# Fitting a minibinder to an archaeal MoaD/ThiS family protein

How can two helices satisfy a surface that mixes greasy side chains, charged groups and exposed backbone? Nonpolar groups gain from being buried, while polar groups need new partners to replace the water they lose. This is the problem facing a 73-residue minibinder against a MoaD/ThiS family protein from a Candidatus Bathyarchaeota archaeon. Every structure and outcome here is a model's prediction, not an experimental finding.

Target sequence: MTDISKEFGEDVVIDRTSENMKVKIRYLDRTMELFGLPTDQREETIHLSDKSLYRDILEKISEKFSQANKNKNIEEYHIFNDIVVFSKGRILETIKKKPIDHPEIVIAPLVAGG

Starting binder: SNMSPEEKRELREAIRATIRNADREYREAVRDAPDYIRENPGDAEAVREDIREAGRLLRRLRRIKRSLERLLQ

The predicted pose of the binder on its target:
């Protein structure tokens, strides 16, 4: 019994890292363009595990930027010099070690778009 | 820019509130560190590094605030 439970239960339980938490991103100004998105796309939903921390949102944003710009030489570019990310009046960098308690975030520019 | 006046206010409020909170936490950590280290001498360098890290964060937040004020003007 325990061997069967361990074999199938662990496979089912391993899916605990499934991405069930929906995090809404609101793009201010033209920040969506940094991610290769149409300028009329002001919002997006990403998925993270229920155990995610705010740093995982920052990592996902960095991944999205890299994916959108993979054909460019941006090896040392740091997206967070050009944007700030905040949620409920808190800048995510300052709360990155905390569990996500408000899964709605805002991306705002730090530099003029144009 | 394409930001509404309300979005600009929201961003200004977020950075100002973040700096106030970070500044308070930094000052409390500096104030409380000597007694904590006296009671926990094995933690002294970790506490000092945490304070240095908090100071660097506060300086970065102030730079971000200046950038935002230029952008939102």
């Amino acid at each position: 019994m325990t061997d069967i439970s361990k074999e199938f239960g662990e496979d089912v339980v391993i899916d605990r890292t499934s991405e069930n938490m929906k995090v809404k991103i609101r793009y201010l100004d033209r920040t969506m363009e940094l991610f290769g998105l149409p300028t009329d796309q002001r919002e997006e939903t990403i998925h993270l595990s229920d155990k995610s921390l705010y740093r995982d949102i920052l990592e996902k944003i960095s991944e999205k930027f890299s994916q959108a710009n993979k054909n460019k030489n941006i090896e040392e570019y740091h997206i967070f010099n050009d944007i700030v990310v905040f949620s409920k009046g808190r800048i995510l960098e300052t709360i990155k070690k905390k569990p996500i308690d408000h899964p709605e975030i805002v991306i705002a520019p730090l530099v003029a778009g144009g | 820019s394409n930001m509404s006046p309300e979005e600009k206010r929201e961003l200004r409020e977020a950075i100002r509130a973040t700096i106030r909170n970070a500044d308070r936490e930094y000052r409390e950590a500096v104030r409380d560190a000597p007694d904590y280290i006296r009671e926990n001498p094995g933690d002294a360098e970790a506490v000092r590094e945490d304070i240095r890290e908090a100071g660097r964060l506060l300086r970065r937040l102030r730079r971000i605030k200046r950038s935002l004020e230029r952008l939102l003007q």

At the start, the binder's helix 1 lies across target F86, G89 and I91, while helix 2 runs from target E93 and T94 to the stretch from P109 to A112. Each mutant is made from the incumbent, the best design so far, and compared with it.

## L61→F

Q: Can L61→F, in helix 2, be regarded as beneficial for predicted engagement of the target?

A: No, it is predicted to be highly detrimental. Binder L61 rests against target T94, and phenylalanine reaches E93 as well. However, binder L57 loses T94, and binder N2 loses its backbone hydrogen bond to target D29. The rigid ring may be too bulky to let its neighbours settle. The starting design remains the incumbent.

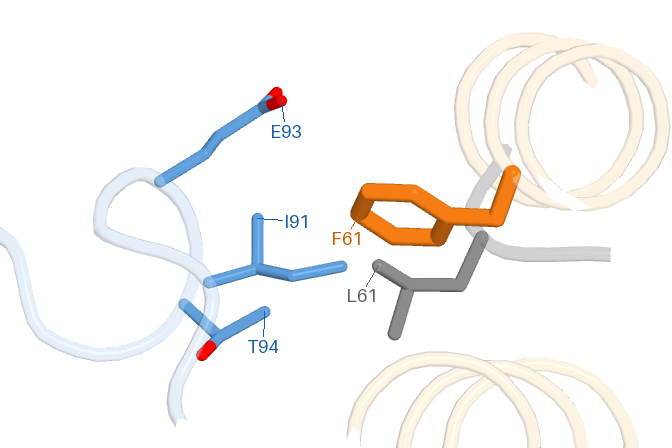
L61→F beside target I91, E93 and T94, with the old side chain gray, the new one orange and target residues blue. These views use one predicted model apiece and draw its polar contacts as dashes; the text counts only contacts that most of the models share.

## T18→Y

Q: Would the T18→Y mutant, altered in helix 1, be expected to bind more weakly than the incumbent, or more strongly?

A: Much more weakly, by prediction. Binder T18 touches target I91 and T94 and hydrogen-bonds to the I91 backbone. Tyrosine keeps only T94, and the binder shifts. New contacts form, including a hydrogen bond from binder R63 to the target's N81 backbone, but binder M3 leaves target P109, E7 leaves target L28, and N2 loses its bond to target D29. The ring probably cannot fit where threonine sits, and T18 stays.

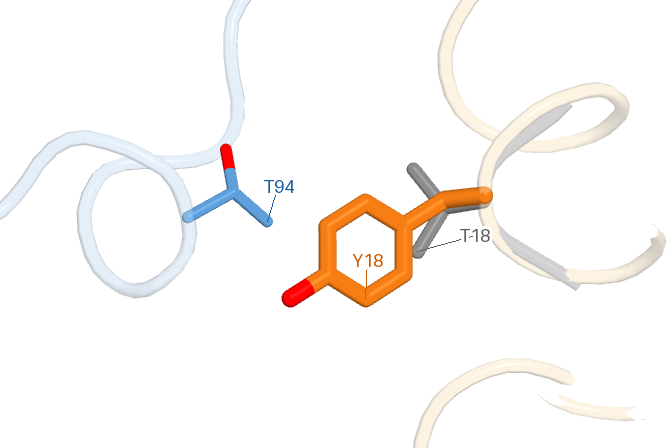
T18→Y near target T94, with the old binder laid onto the new pose.

## S67→K

Q: Would S67→K, in helix 2, hurt the binder's modelled grip on the target?

A: No, it is predicted to improve it. Binder S67 only grazes target L110, whereas lysine lies against it. Lysine's charge sits at the end of a hydrocarbon chain, which plausibly covers the leucine while leaving the tip free for water or a polar partner. This mutant becomes the incumbent.

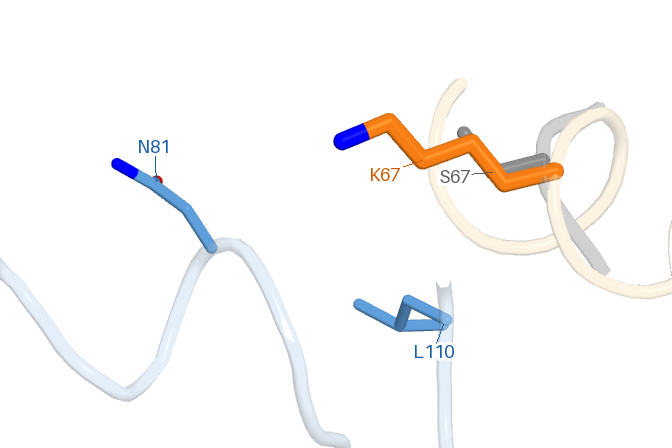
S67→K beside target N81 and L110.

## L71→N

Q: For L71→N, near the end of helix 2, in which direction does predicted binding move, if at all?

A: Downward: modelled binding deteriorates. Binder L71 nestles against target P109, L110 and A112. Asparagine gives these up and touches only V111. A short, polar amide seems a poor cover for this nonpolar patch, and the mutation is dropped.

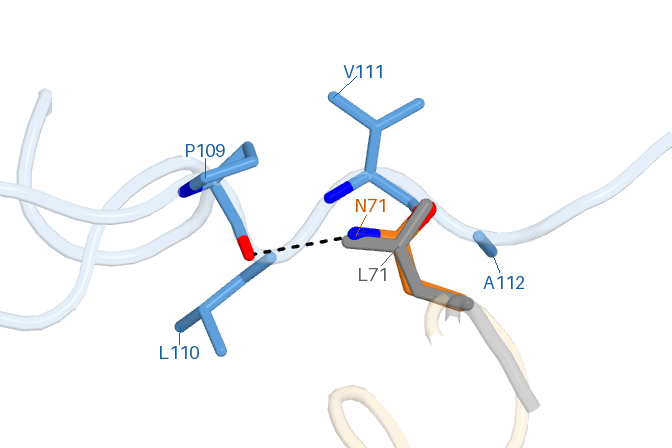
L71→N beside target P109, L110, V111 and A112.

## L71→H

Q: Does L71→H benefit predicted engagement of the target?

A: No, the prediction is that it is detrimental. Histidine keeps leucine's contacts with target P109 and A112, adds V111 and hydrogen-bonds to the A112 backbone, but it loses L110. The new bond apparently does not make up for replacing a greasy side chain with a polar ring. Leucine stays.

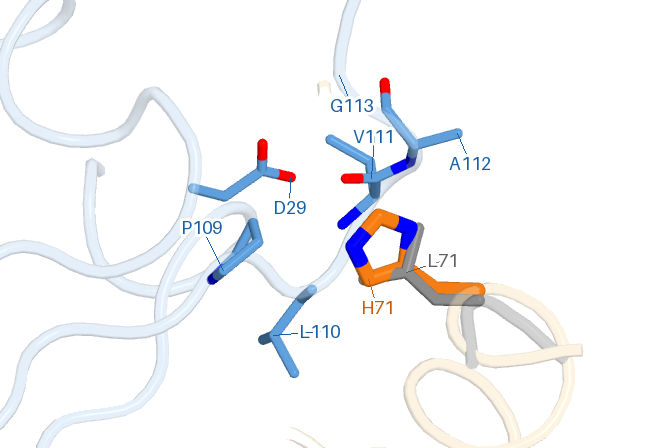
L71→H among target D29 and the stretch from P109 to G113.

## L61→F again

Q: Made in the current incumbent, would L61→F give weaker or stronger predicted binding?

A: Far weaker, according to the model. Binder L61 here touches target I91 and T94. Phenylalanine keeps both and adds E93, but binder L57 again loses T94. The same loss in both backgrounds supports the idea that the ring crowds this spot, and L61 is retained.

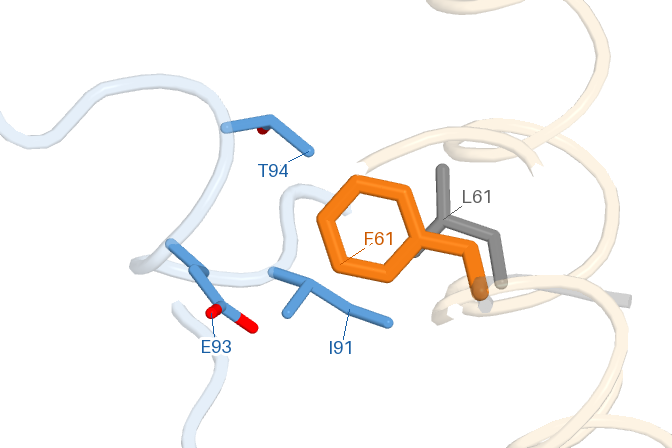
L61→F beside target I91, E93 and T94.

## A17→Q and T18→L

Q: Would A17→Q with T18→L, both in helix 1, harm the predicted grip?

A: Yes, predicted binding weakens greatly. In the incumbent, binder A17 has no lasting target contact, while T18 sits against target I91 and T94. The mutant cannot be placed on the target with confidence, so its contacts offer no explanation. Crowding at position 18 would agree with the tyrosine result, but glutamine could also be responsible. Neither mutation is kept.

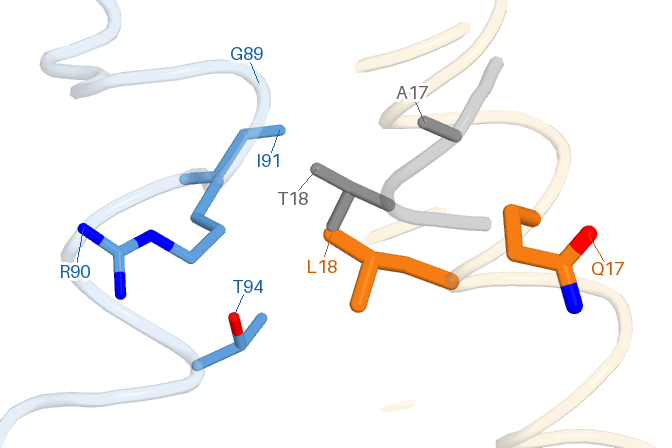
A17→Q and T18→L near target G89, R90, I91 and T94.

## L71→Q

Q: What is the direction of any predicted change in binding for L71→Q?

A: Sharply downward in the model. Glutamine preserves leucine's contacts with target P109, L110 and A112, adds V111, and hydrogen-bonds to the backbone of P109 and V111. These contacts do not explain so large a decline. Stripping water from an amide may cost more than the bonds return, consistent with the other polar residues tried here. The incumbent stands.

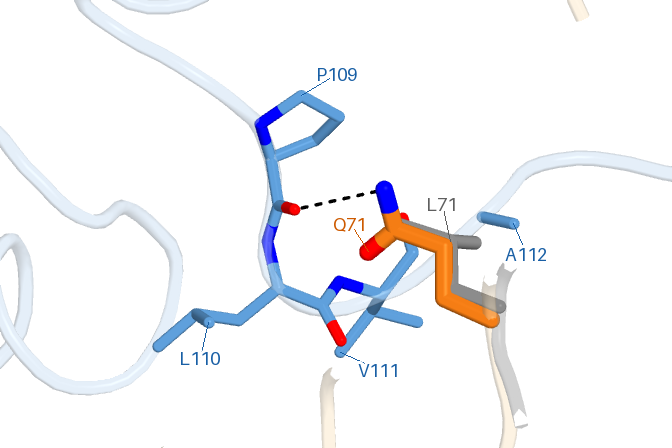
L71→Q beside target P109, L110, V111 and A112.

## L71→M

Q: Can L71→M be counted as beneficial in the model?

A: No, it is predicted to be roughly inconsequential. Methionine covers target P109, L110 and A112 as leucine does, and adds V111. It touches the same residues as glutamine yet fares much better, suggesting that nonpolar character matters more here than reach. With no clear gain, leucine remains.

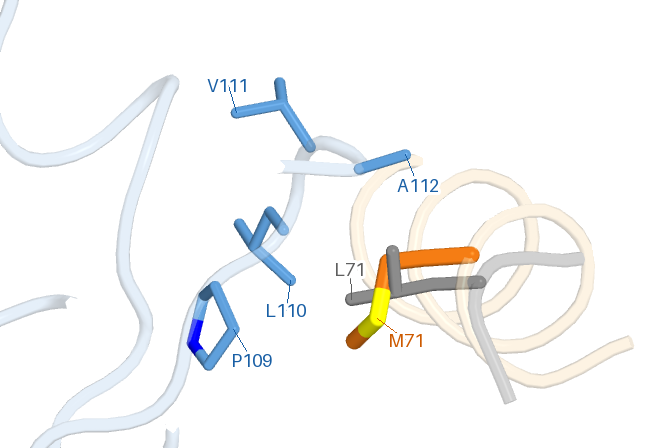
L71→M beside target P109, L110, V111 and A112.

## T18→S and L71→V

Q: Would a mutant combining T18→S and L71→V be expected to bind more weakly or more strongly than the incumbent?

A: More strongly, the model suggests. In helix 1, serine keeps threonine's contact with target I91 but lets go of T94. In helix 2, valine keeps target P109 and L110 and trades A112 for V111. Both side chains shrink while preserving their chemistry, which may let the helices seat more comfortably. Neither is tested alone, so the credit cannot be divided. Both enter the incumbent.

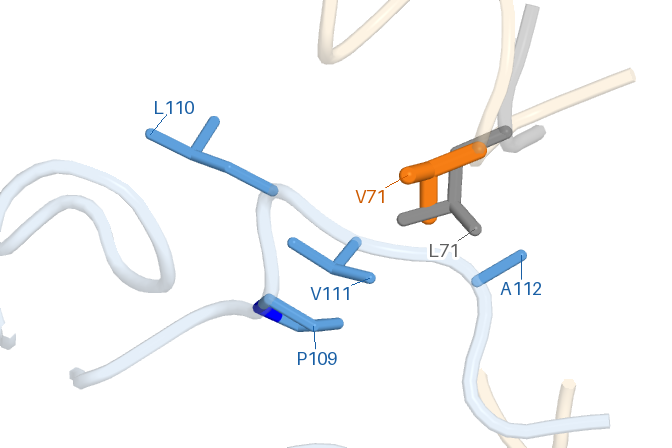
L71→V beside target P109, L110, V111 and A112.

## N21→D

Q: Would N21→D, in helix 1, loosen the binder's computed hold?

A: No, it is expected to tighten it. Binder N21 has no persistent partner on the target, but aspartate forms a salt bridge with target R90. Elsewhere, binder A17 gains contact with R90, binder A14 meets target F86, and binder E53 pairs with target K96. Aspartate is nearly the same size as asparagine, so the added negative charge is the likely cause. D21 is carried forward.

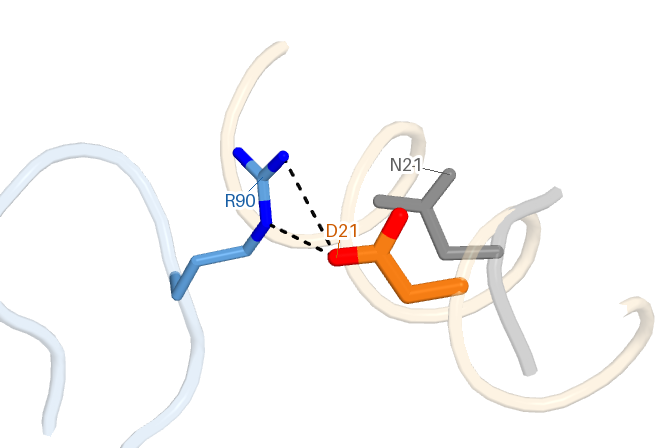
N21→D beside target R90.

## E10→G

Q: For E10→G, in helix 1, which way does modelled binding go, if either?

A: There is no clear predicted change. Binder E10 forms a salt bridge with target R26, which glycine cannot replace. Binder N2 also loses its packing against target D29, and binder E53 its bridge to target K96. These links may contribute little, perhaps because water competes well for their polar groups. The incumbent keeps E10.

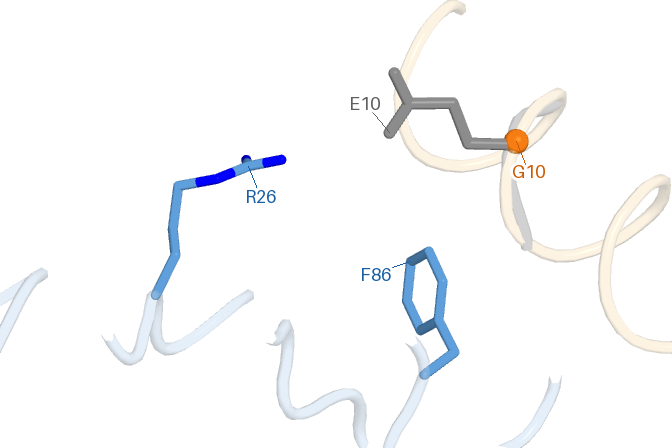
E10→G near target R26 and F86.

## N40→H

Q: Is N40→H, in the loop between the helices, beneficial for predicted engagement?

A: No, it makes little difference to the prediction. Neither asparagine nor histidine makes sustained contact with the target, so an exchange of polar groups here probably leaves the interface undisturbed. N40 stays.

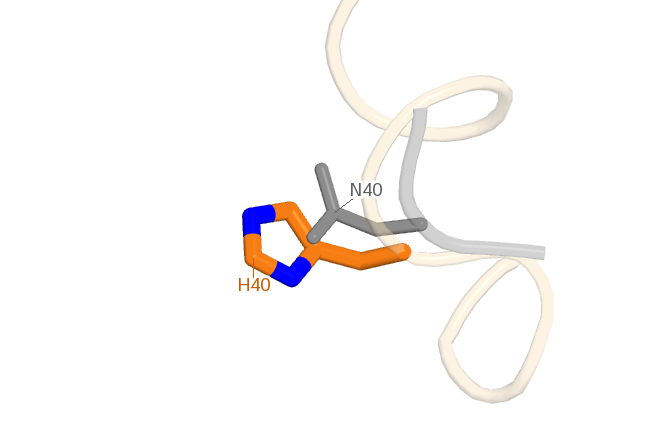
N40→H, with no target residue close enough to be drawn.

## R48→L

Q: Would R48→L, in helix 2, make predicted binding weaker or stronger?

A: Probably neither, as the two designs are modelled as roughly equal. Binder position 48 lies away from the target with either side chain. The arginine has no target partner to lose and the leucine finds no target surface to cover. R48 is retained.

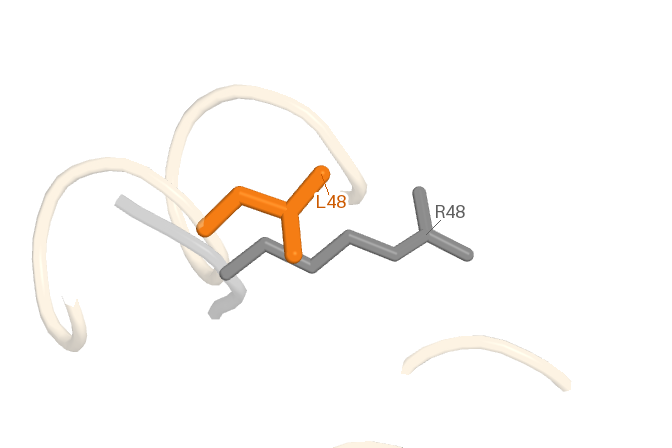
R48→L, with no target residue near enough to appear.

## A14→D and V71→L

Q: Would A14→D in helix 1, together with V71→L in helix 2, hurt the modelled grip?

A: Yes, binding is predicted to weaken. Binder A14 fits against target F86, G89 and R90, and aspartate loses R90 despite its opposite charge. Leucine at 71 keeps valine's contacts and adds target A112. Binder E53 gains a bridge to target K97, but along helix 1, E7 leaves target L28, E10 loses its bridge to target R26, and A17 leaves R90.

A carboxylate pressed against F86 could be unsettling that helix, although undoing the valine may also cost something. The two effects cannot be separated, and neither mutation is kept.

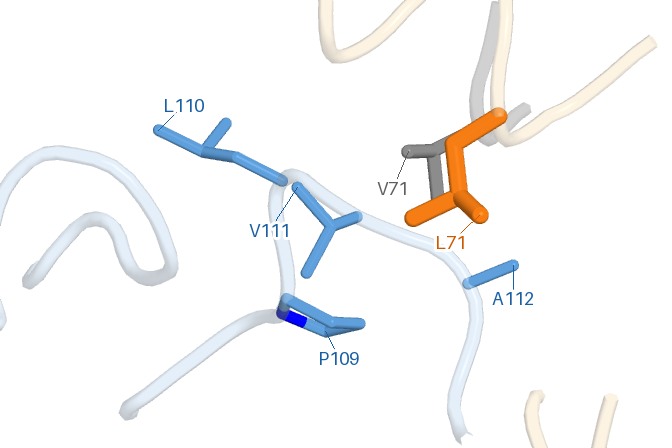
V71→L beside target P109, L110, V111 and A112.

## G55→A

Q: For G55→A, in helix 2, what is the direction of any change in predicted binding?

A: Neither up nor down: the prediction holds about steady. Alanine generally suits a helix better than glycine, but neither residue engages the target here, and any added stability brings no evident benefit. The incumbent is unchanged.

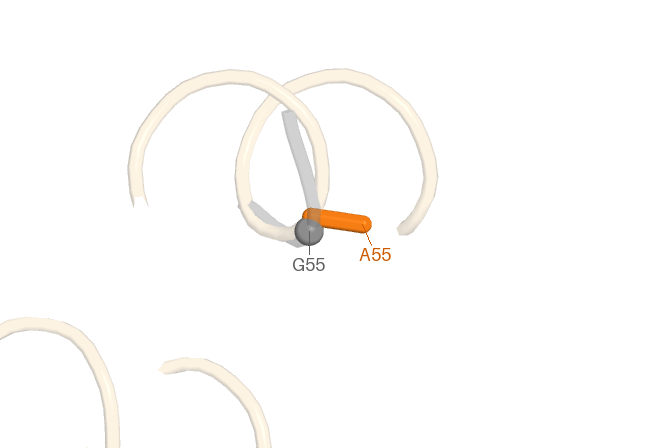
G55→A, with no target residue within drawing range.

## What this target wants from a binder

The best design overall carries T18→S, N21→D, S67→K and L71→V. It is predicted to bind far better than the start, with a confidently modelled interface.

Final binder: SNMSPEEKRELREAIRASIRDADREYREAVRDAPDYIRENPGDAEAVREDIREAGRLLRRLRRIKRKLERVLQ

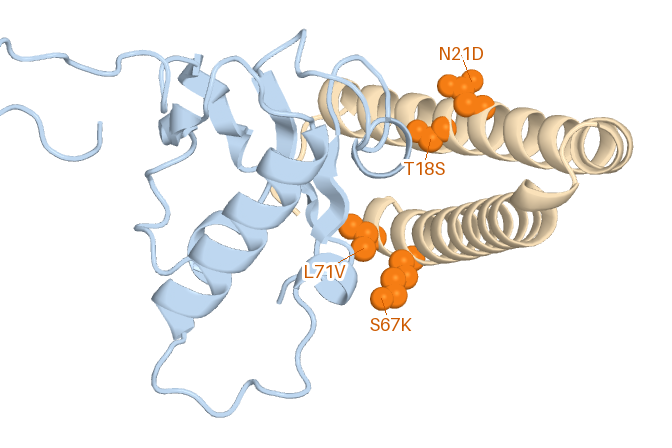
The whole final complex, with the target pale blue, the binder pale orange and side chains that differ from the start as orange spheres.

Along helix 1, the predictions favor a close fit. Binder L11, A14 and I15 provide nonpolar cover for target F86, A108 and I91. Position 18 does best with a small hydroxyl side chain, and in the final model S18 hydrogen-bonds to the target's I91 backbone. Position 21 favors a negative charge facing target R90, whereas the bridge from binder E10 to target R26 appears dispensable.

Along helix 2, they favor leucine at 61, beside binder L57 and against target I91 and T94. Binder R60 pairs with target E93 and bonds to the F80 backbone, though it is never varied. Target L110 is surrounded by binder I64, K67, L68 and V71. Position 67 favors lysine's long chain, and in the final model K67 also hydrogen-bonds to the target's N81 backbone. Position 71 favors a nonpolar side chain, with valine alongside S18 the best combination tried.

The predictions argue against bulky rings at binder positions 18 and 61, and against polar residues at 71 even when they add hydrogen bonds. Less certainly, they disfavor an acid at 14. The mutations tried away from the interface, at 40, 48 and 55, offer no predicted gain.